# SCP2 domain-containing protein (Bacillota): a nanobody interface, step by step

Target, SCP2 domain-containing protein from Bacillota (possibly one domain of it): MTKESIPSAENFFQEYWKDAKTKEDGLAEELCGTLQFDFRPSEDGVFVIRVENGKLLPLERTAVPNPTMSIRVGFPDFYKVKIGEEKFWKLLLFRKVKISGDKSFTKNFAAAGIN

Starting nanobody, numbered sequentially along the chain: QVQLQESGGGLVQAGGSLRLSCAASERTKGIVAIGWFRQGPGKEREFAAAINLRGGRTYYADSVKGRFTISRDNDKNTVYLQMNSLKPDDTAVYYCAAIVKTSDELNLFLPYEMYWGQGTQVTVSS

Co-folded model of the target and the binder:
Amino acid sequence: MTKESIPSAENFFQEYWKDAKTKEDGLAEELCGTLQFDFRPSEDGVFVIRVENGKLLPLERTAVPNPTMSIRVGFPDFYKVKIGEEKFWKLLLFRKVKISGDKSFTKNFAAAGIN
Amino acid sequence: QVQLQESGGGLVQAGGSLRLSCAASERTKGIVAIGWFRQGPGKEREFAAAINLRGGRTYYADSVKGRFTISRDNDKNTVYLQMNSLKPDDTAVYYCAAIVKTSDELNLFLPYEMYWGQGTQVTVSS
């Protein structure tokens, strides 16, 4: 077994959110915003991580009108980047990912150790 | 901010050759890759070729493999696209693009920026 199968987007984000929740104390107390992962038109759909006053709210599946930051990509490519099988800059170069909104928003997550 | 200067476009007959150049500004730091894209009449902009500036690995669209060669100047952030055996279908505006890494954050959220040149016209006549 040299390579793990790709998990469902739902299972991946439930585990991601669970781990992120354990690290929320590292977020700035006043932080508010929405980080959207948009895998449409695929059936994987949309996942939104909402922060209010430095706290993570339950994981959302409904796209928001003006997310603080949005990442549009196919879930298989996204997962390959997460496990080191693909480089994010290649997705940008080949125009397989689109990032919109405030790109610095993810620095708040990184500062809390939410990766 | 990265500034990219393309040159070398022009009019050429089918079967001919052209060499495009893309020079990045000398103040540009963190360039990871430089590539060429093209947009033909009534078409969307499409990938043609790219080079990773660290390892020198090259990438080509199937439509140009064997005819186009991307290379770099060893001493500069200048990249060349040698276009041989040109066909009328190669007629397009060719854009240079650079991927720049601005910090060493997480792979998923690493801040990368993509900068575009103004484009250079290549016209291949029958």

The structures here are models, and every effect on binding described below comes from a computed score of the interface, not from a measurement.

## The CDR3 tip and Tyr59 of CDR2

Step 1 makes three mutations in the starting design, Y59G/L106Y/L108Q. Tyr59, in CDR2, packs against the target's Lys90 and Phe94. The two leucines sit in CDR3: Leu106 just brushes the target's Asn115, and Leu108 makes light contact with Val81 and Phe88. Predicted affinity is lower for the triple mutant, so the starting design remains the running best. The variant's pose is too uncertain to give new contacts. Glycine has no side chain to replace the packing of Tyr59, which may contribute, but the three effects can't be separated.

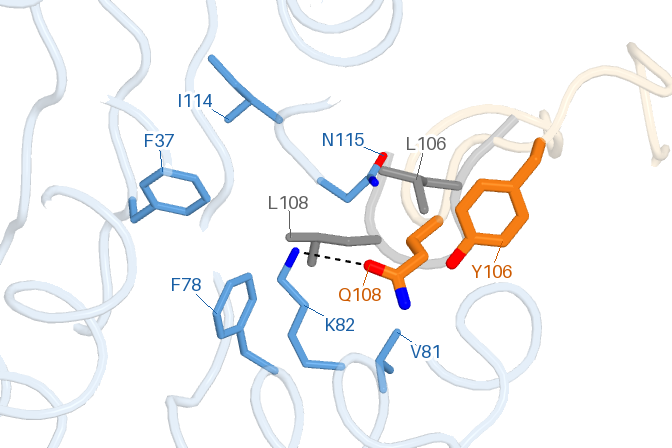
L106Y and L108Q in CDR3, old side chains gray and new ones orange, near the target's Phe78, Val81, Lys82 and Asn115 in blue. Only one of the repeated predictions is pictured each time, with dashes for its possible hydrogen bonds; the discussion ignores those that don't recur across predictions.

Step 2 returns to the starting design and makes L108Y alone. The leucine's contacts with the target's Val81 and Phe88 are slight, and tyrosine offers a larger, aromatic side chain with a polar end. Predicted affinity is essentially unchanged, and the running best stays as it is. Tyr108 now packs on Val81 and Lys82. The extra contact brings no computed gain, and the model doesn't show why.

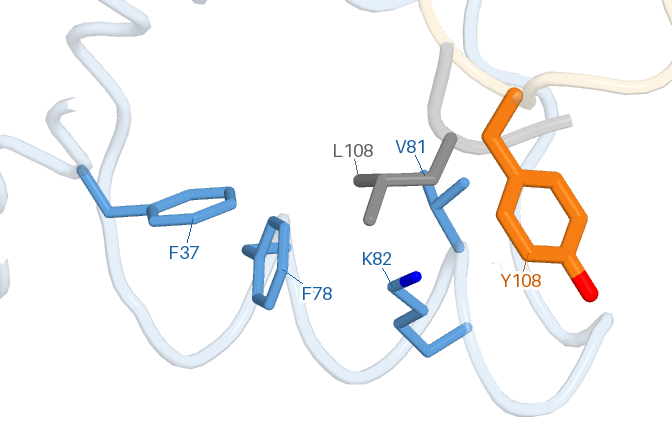
L108Y in CDR3, with the target's Phe37, Phe78, Val81 and Lys82.

## The two sides of CDR3: Ile99, Tyr112 and Glu113

Step 3 combines I99V/L110N/Y112K. Ile99, early in CDR3, packs on the target's Leu92 and Leu93. Tyr112, near the loop's other end, packs on Phe88 and Trp89, while Leu110 has no steady partner. The combination is predicted to bind much worse and is dropped. Its contacts can't be read with confidence. A likely factor is the exchange of an aromatic ring for a charged lysine beside Phe88 and Trp89, though the other two mutations may share the blame.

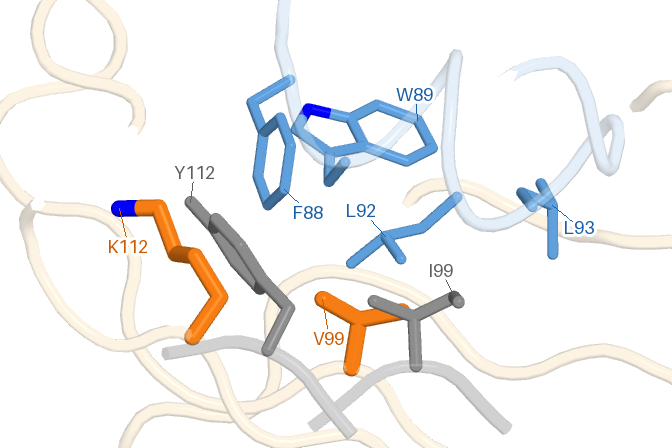
I99V and Y112K in CDR3, with the target's Phe88, Trp89, Leu92 and Leu93.

Step 4 tests I99L/Y112R/E113M, again on the starting design. Ile99 and Tyr112 have the hydrophobic partners just described, and Glu113 forms a salt bridge with the target's Lys103. Here the change is computed to be strongly unfavorable, and the running best stands. No reliable pose shows what the new residues touch. Methionine can't form a salt bridge, and arginine puts a charge where an aromatic ring was; either loss could matter, and the step doesn't tell them apart.

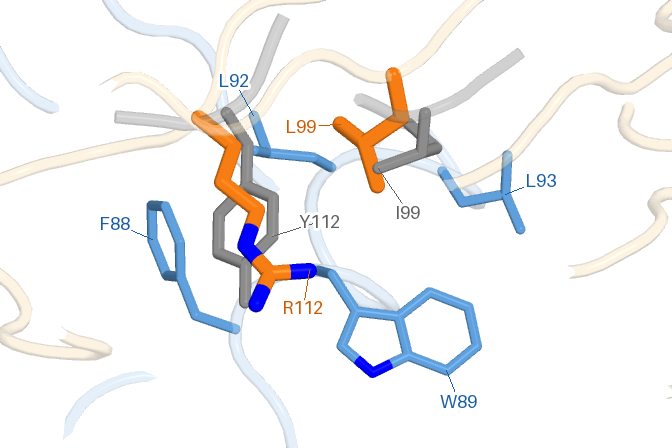
I99L and Y112R in CDR3, with the target's Phe88, Trp89, Leu92 and Leu93.

## CDR2 alongside CDR3

Step 5 is A50L/L106A/N107W. Ala50, in CDR2, packs on the target's Leu93. In CDR3, Leu106 grazes Asn115 and Asn107 has no steady contact. The set enlarges two side chains and trims one. It is predicted to bind worse, leaving the starting design in place. The new contacts are unresolved. Crowding from the larger side chains is one possible reason, but nothing here assigns the loss to a single mutation.

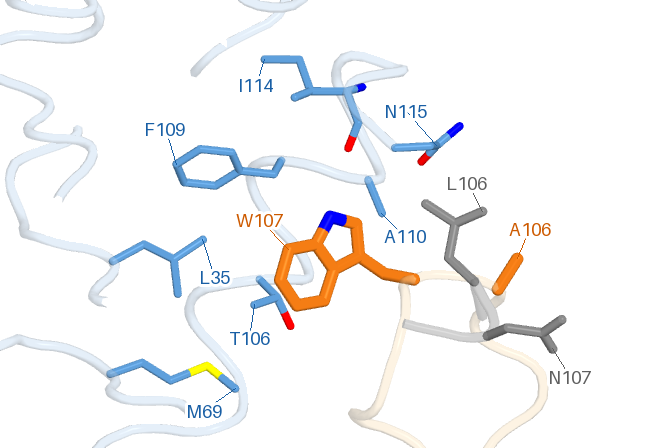
L106A and N107W, laid onto the earlier design's pose, with the target's Leu35, Met69, Thr106 and Ala110 among the residues drawn.

Step 6 makes Y59I/L108I/M114F. Tyr59 packs on the target's Lys90 and Phe94, Leu108 lightly touches Val81 and Phe88, and Met114, at the end of CDR3, packs on Leu92 and Leu93. All three replacements are hydrophobic. Predicted affinity is lower, and none of the three is kept. The pose is again uncertain. Isoleucine lacks the aromatic ring that Tyr59 brings to Phe94, which may be part of the cause, but the trio can't be untangled.

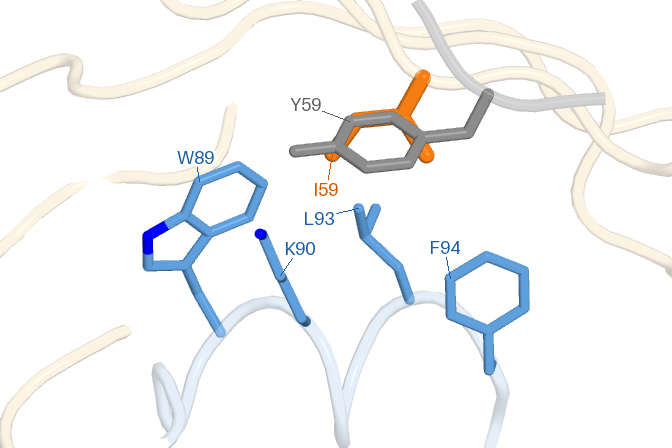
Y59I in CDR2, with the target's Trp89, Lys90, Leu93 and Phe94.

Step 7 isolates a position seen before, with Y112I as the only mutation. Tyr112 packs on the target's Phe88 and Trp89, and isoleucine would keep a hydrophobic side chain there without the ring. The change is computed to be unfavorable, so Tyr112 stays. The new contacts can't be trusted in detail. Since this mutation stands alone, the loss belongs to it, and it suggests that greasiness by itself is not enough: the aromatic ring probably matters.

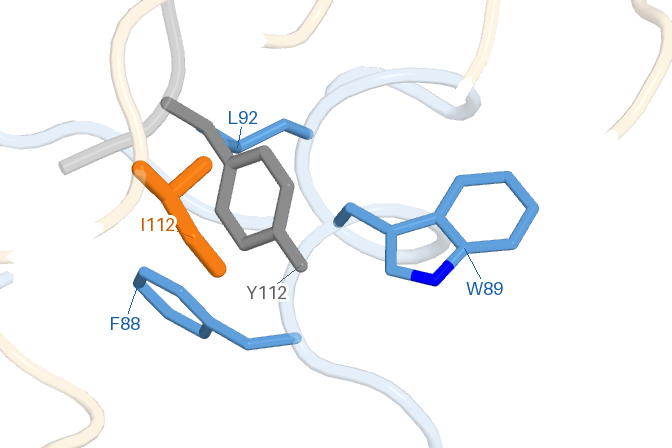
Y112I in CDR3, with the target's Phe88, Trp89 and Leu92.

Step 8 is L106I, a swap between two hydrophobic side chains of equal size but different branching. Leu106 does no more than brush the target's Asn115. The prediction barely moves, and the starting design is still the running best. Ile106 keeps the same light touch on Asn115. Elsewhere, the binder's Glu105 now packs on the target's Ala110, and the binder's Arg45 is no longer close to the like-charged Arg95. With so little contact at stake, a neutral result is unsurprising.

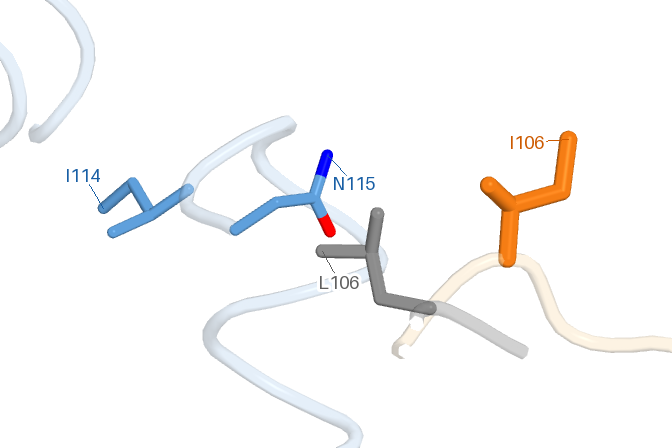
L106I in CDR3, with the target's Ile114 and Asn115.

Step 9 returns to CDR2 with A50V alone. Ala50 packs on the target's Leu93, and valine is only modestly larger and still hydrophobic. The mutant is predicted to bind much worse, and alanine is retained. No dependable pose is available to show the new contacts. Because the polarity hardly changes, size is the likelier problem: there may be little spare room at this position.

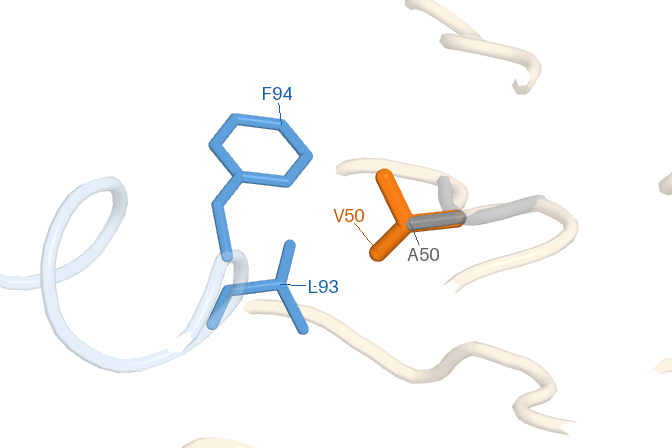
A50V in CDR2, laid onto the earlier design's pose, with the target's Leu93 and Phe94.

Step 10 is N52Q, also in CDR2. Asn52 packs on the target's Trp89; glutamine carries the same amide group on a side chain one carbon longer. Predicted affinity is higher, and N52Q is carried forward in a new running best. Gln52 still packs on Trp89, so the partner is unchanged. The longer side chain may cover the tryptophan somewhat better, though the contacts alone don't prove it.

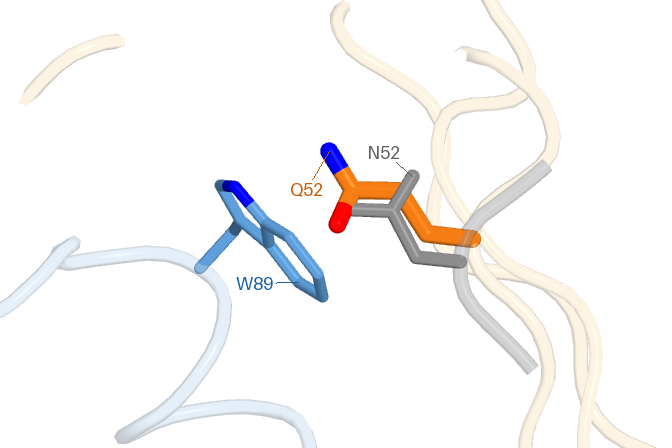
N52Q in CDR2, with the target's Trp89.

## CDR3 from Glu105 to Met114

Step 11 makes L108M in the design that now carries Gln52. In this model Leu108 packs on the target's Lys82. Methionine is also hydrophobic, but more flexible. Predicted affinity holds level, and leucine stays in the running best. The contacts, however, move considerably: Met108 packs on the target's Tyr16, Leu35, Phe37 and Asn115, and the backbone of the binder's Arg45 gains a hydrogen bond to Arg95. Why these additions bring no computed benefit isn't clear.

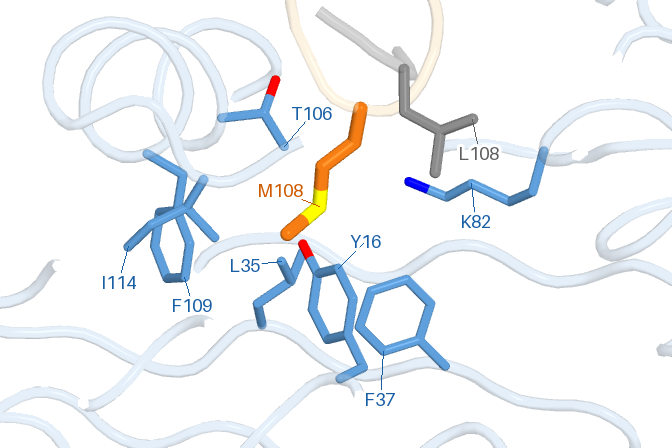
L108M in CDR3, with the target's Tyr16, Leu35, Phe37 and Lys82 among the residues drawn.

Step 12 tries L108F at the same place, exchanging the leucine that packs on the target's Lys82 for a larger aromatic side chain. There is no real change in the prediction, and the running best keeps Leu108. Phe108 makes only a light contact with the target's Phe88. Its added bulk finds little to pack against in this model, which may be why it earns nothing.

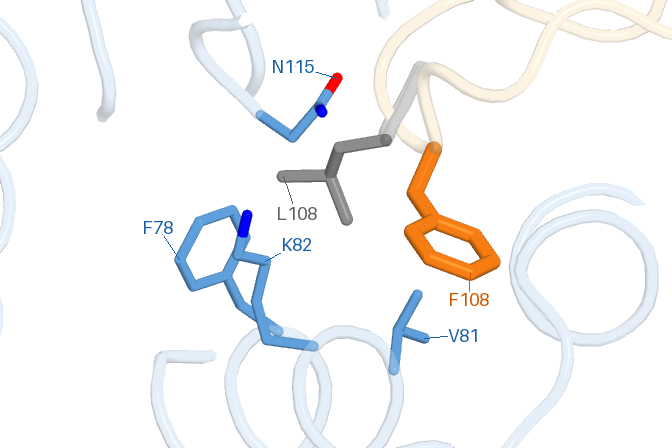
L108F in CDR3, with the target's Phe78, Val81, Lys82 and Asn115.

Step 13 is L106W, a far bigger change in size than the earlier isoleucine. Leu106 still only grazes the target's Asn115. The mutant scores about level with its parent, so it isn't adopted. Trp106 lightly touches Lys82 and Asn115, while the neighboring Leu108 now packs on the target's Phe37. Even a large aromatic side chain gains only slight contact from position 106, which fits the flat result.

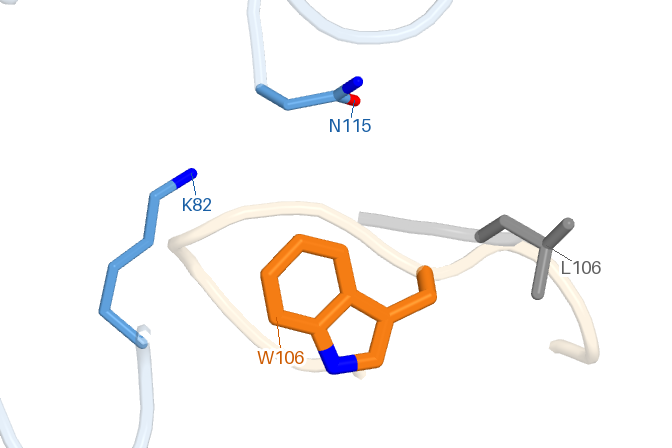
L106W in CDR3, with the target's Lys82 and Asn115.

Step 14 is E105D, which keeps the negative charge on a shorter side chain. Glu105 packs on the target's Lys107. Predicted affinity is practically the same, and glutamate remains. Asp105 only skims Lys107 and Ala110. The preserved charge near a lysine may offset the reduced packing, but the model can't confirm this.

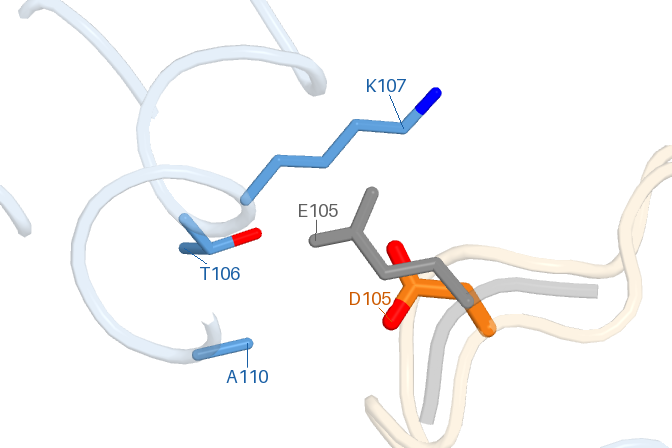
E105D in CDR3, with the target's Thr106, Lys107 and Ala110.

Step 15 combines E105W/E113K/M114L. Glu105 packs on the target's Lys107, Glu113 has its salt bridge with Lys103, and Met114 packs on Leu93. The result is computed to be strongly unfavorable, and all three mutations are left out. New contacts can't be read from the uncertain pose. E113K places a positive charge where a negative one paired with Lys103, a plausible source of repulsion, but the individual contributions remain unknown.

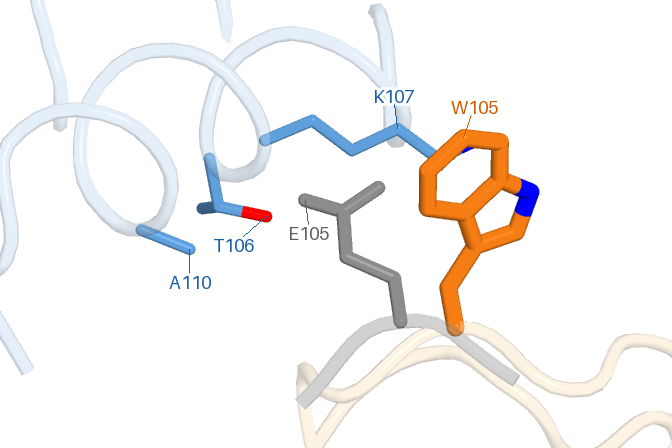
E105W in CDR3, with the target's Thr106, Lys107 and Ala110.

Step 16 is P111K. Pro111, in CDR3, has no steady contact with the target, and lysine brings a long, charged side chain. The mutant is predicted to bind better and becomes the running best, with Gln52 retained. Lys111 itself still finds no steady partner. The changes are next door: Leu108 packs on the target's Val81, and the binder's Phe109 packs on Met69 and gains a backbone hydrogen bond to Lys103, while losing its packing on Phe78. The benefit may therefore be indirect, through the loop, but that is only an inference.

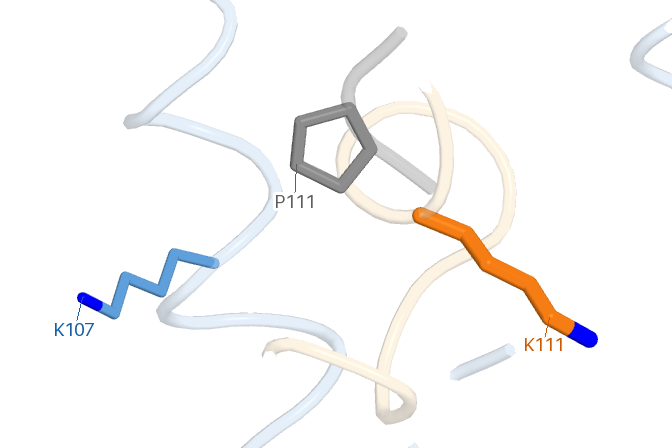
P111K in CDR3, with the target's Lys107.

## CDR1 and the CDR3 tip together

Step 17 makes A33P/L108M/F109Y on top of Gln52 and Lys111. Ala33, in CDR1, packs on the target's Trp89. Leu108 packs on Val81. The binder's Phe109 packs on Met69, Ile71, Phe88, Ile99 and Thr106, with its backbone hydrogen-bonded to Lys103. Predicted affinity is higher, and all three mutations are kept. Pro33 packs on Trp89 and Leu93, and Met108 on Phe78, Val81 and Phe88. Tyr109 keeps Met69, Ile71, Thr106 and the backbone hydrogen bond, but no longer packs on Phe88 or Ile99. The wider hydrophobic contact of Pro33 and Met108 may help, though the step can't divide the credit.

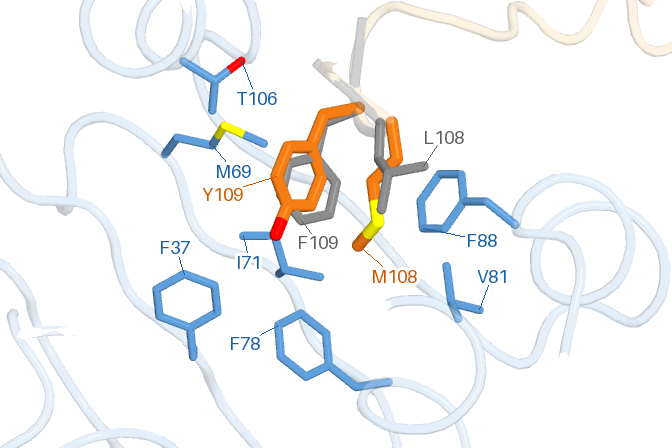
L108M and F109Y in CDR3, with the target's Phe78, Val81, Phe88 and Thr106 among the residues drawn.

## The final design

The design from step 17 is the overall best. It differs from the start by A33P/N52Q/L108M/F109Y/P111K, and its predicted affinity is much higher than the starting design's.

Final nanobody: QVQLQESGGGLVQAGGSLRLSCAASERTKGIVPIGWFRQGPGKEREFAAAIQLRGGRTYYADSVKGRFTISRDNDKNTVYLQMNSLKPDDTAVYYCAAIVKTSDELNMYLKYEMYWGQGTQVTVSS

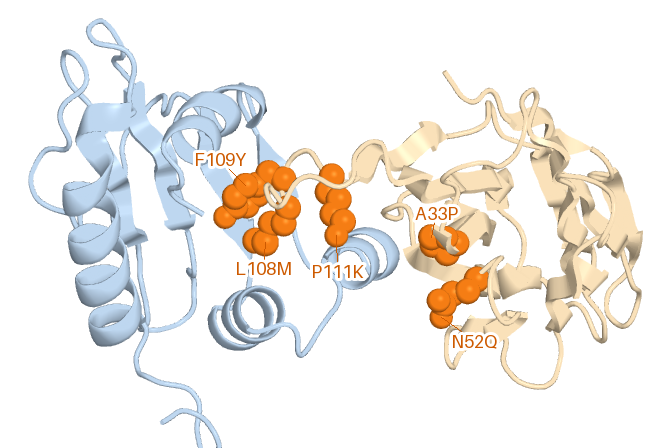
The whole final complex, with the target in pale blue, the binder in pale orange and the side chains that differ from the start as orange spheres.

## What this target wants from a binder

The predictions favor a mostly hydrophobic binding face with a few well-placed polar and charged groups. Its center meets the target's Phe88, Trp89, Leu92 and Leu93. Tyr112 is the clearest requirement: isoleucine alone lowers predicted affinity, and lysine and arginine appear only in combinations that do much worse. An aromatic side chain is the sensible choice there, although no other aromatic was tried.

In CDR2, the predictions favor a small residue at position 50. Valine alone is strongly unfavorable, and leucine appears in a losing combination. Position 52 does better with glutamine than with asparagine against Trp89. Tyr59 is worth keeping, more tentatively, since glycine and isoleucine were tested only alongside other mutations.

At the target's Lys103, a negative charge at position 113 makes chemical sense. Both designs that remove it are predicted to do much worse, but each carries other mutations too. The same caution applies to Ile99 and Met114, whose replacements were never tested alone.

The CDR3 tip is more forgiving. Position 106 tolerates isoleucine or tryptophan, position 105 accepts aspartate, and position 108 takes tyrosine, methionine or phenylalanine, all without a clear change when tested singly. Methionine at 108 also belongs to the favorable final combination with Pro33 and Tyr109, whose separate effects are unknown. Lys111 helps on its own without a steady contact, a reminder that a loop residue can matter without touching the target.

What to avoid, on these predictions, is extra bulk at position 50, loss of the aromatic ring at 112 and, with less certainty, loss of the negative charge at 113.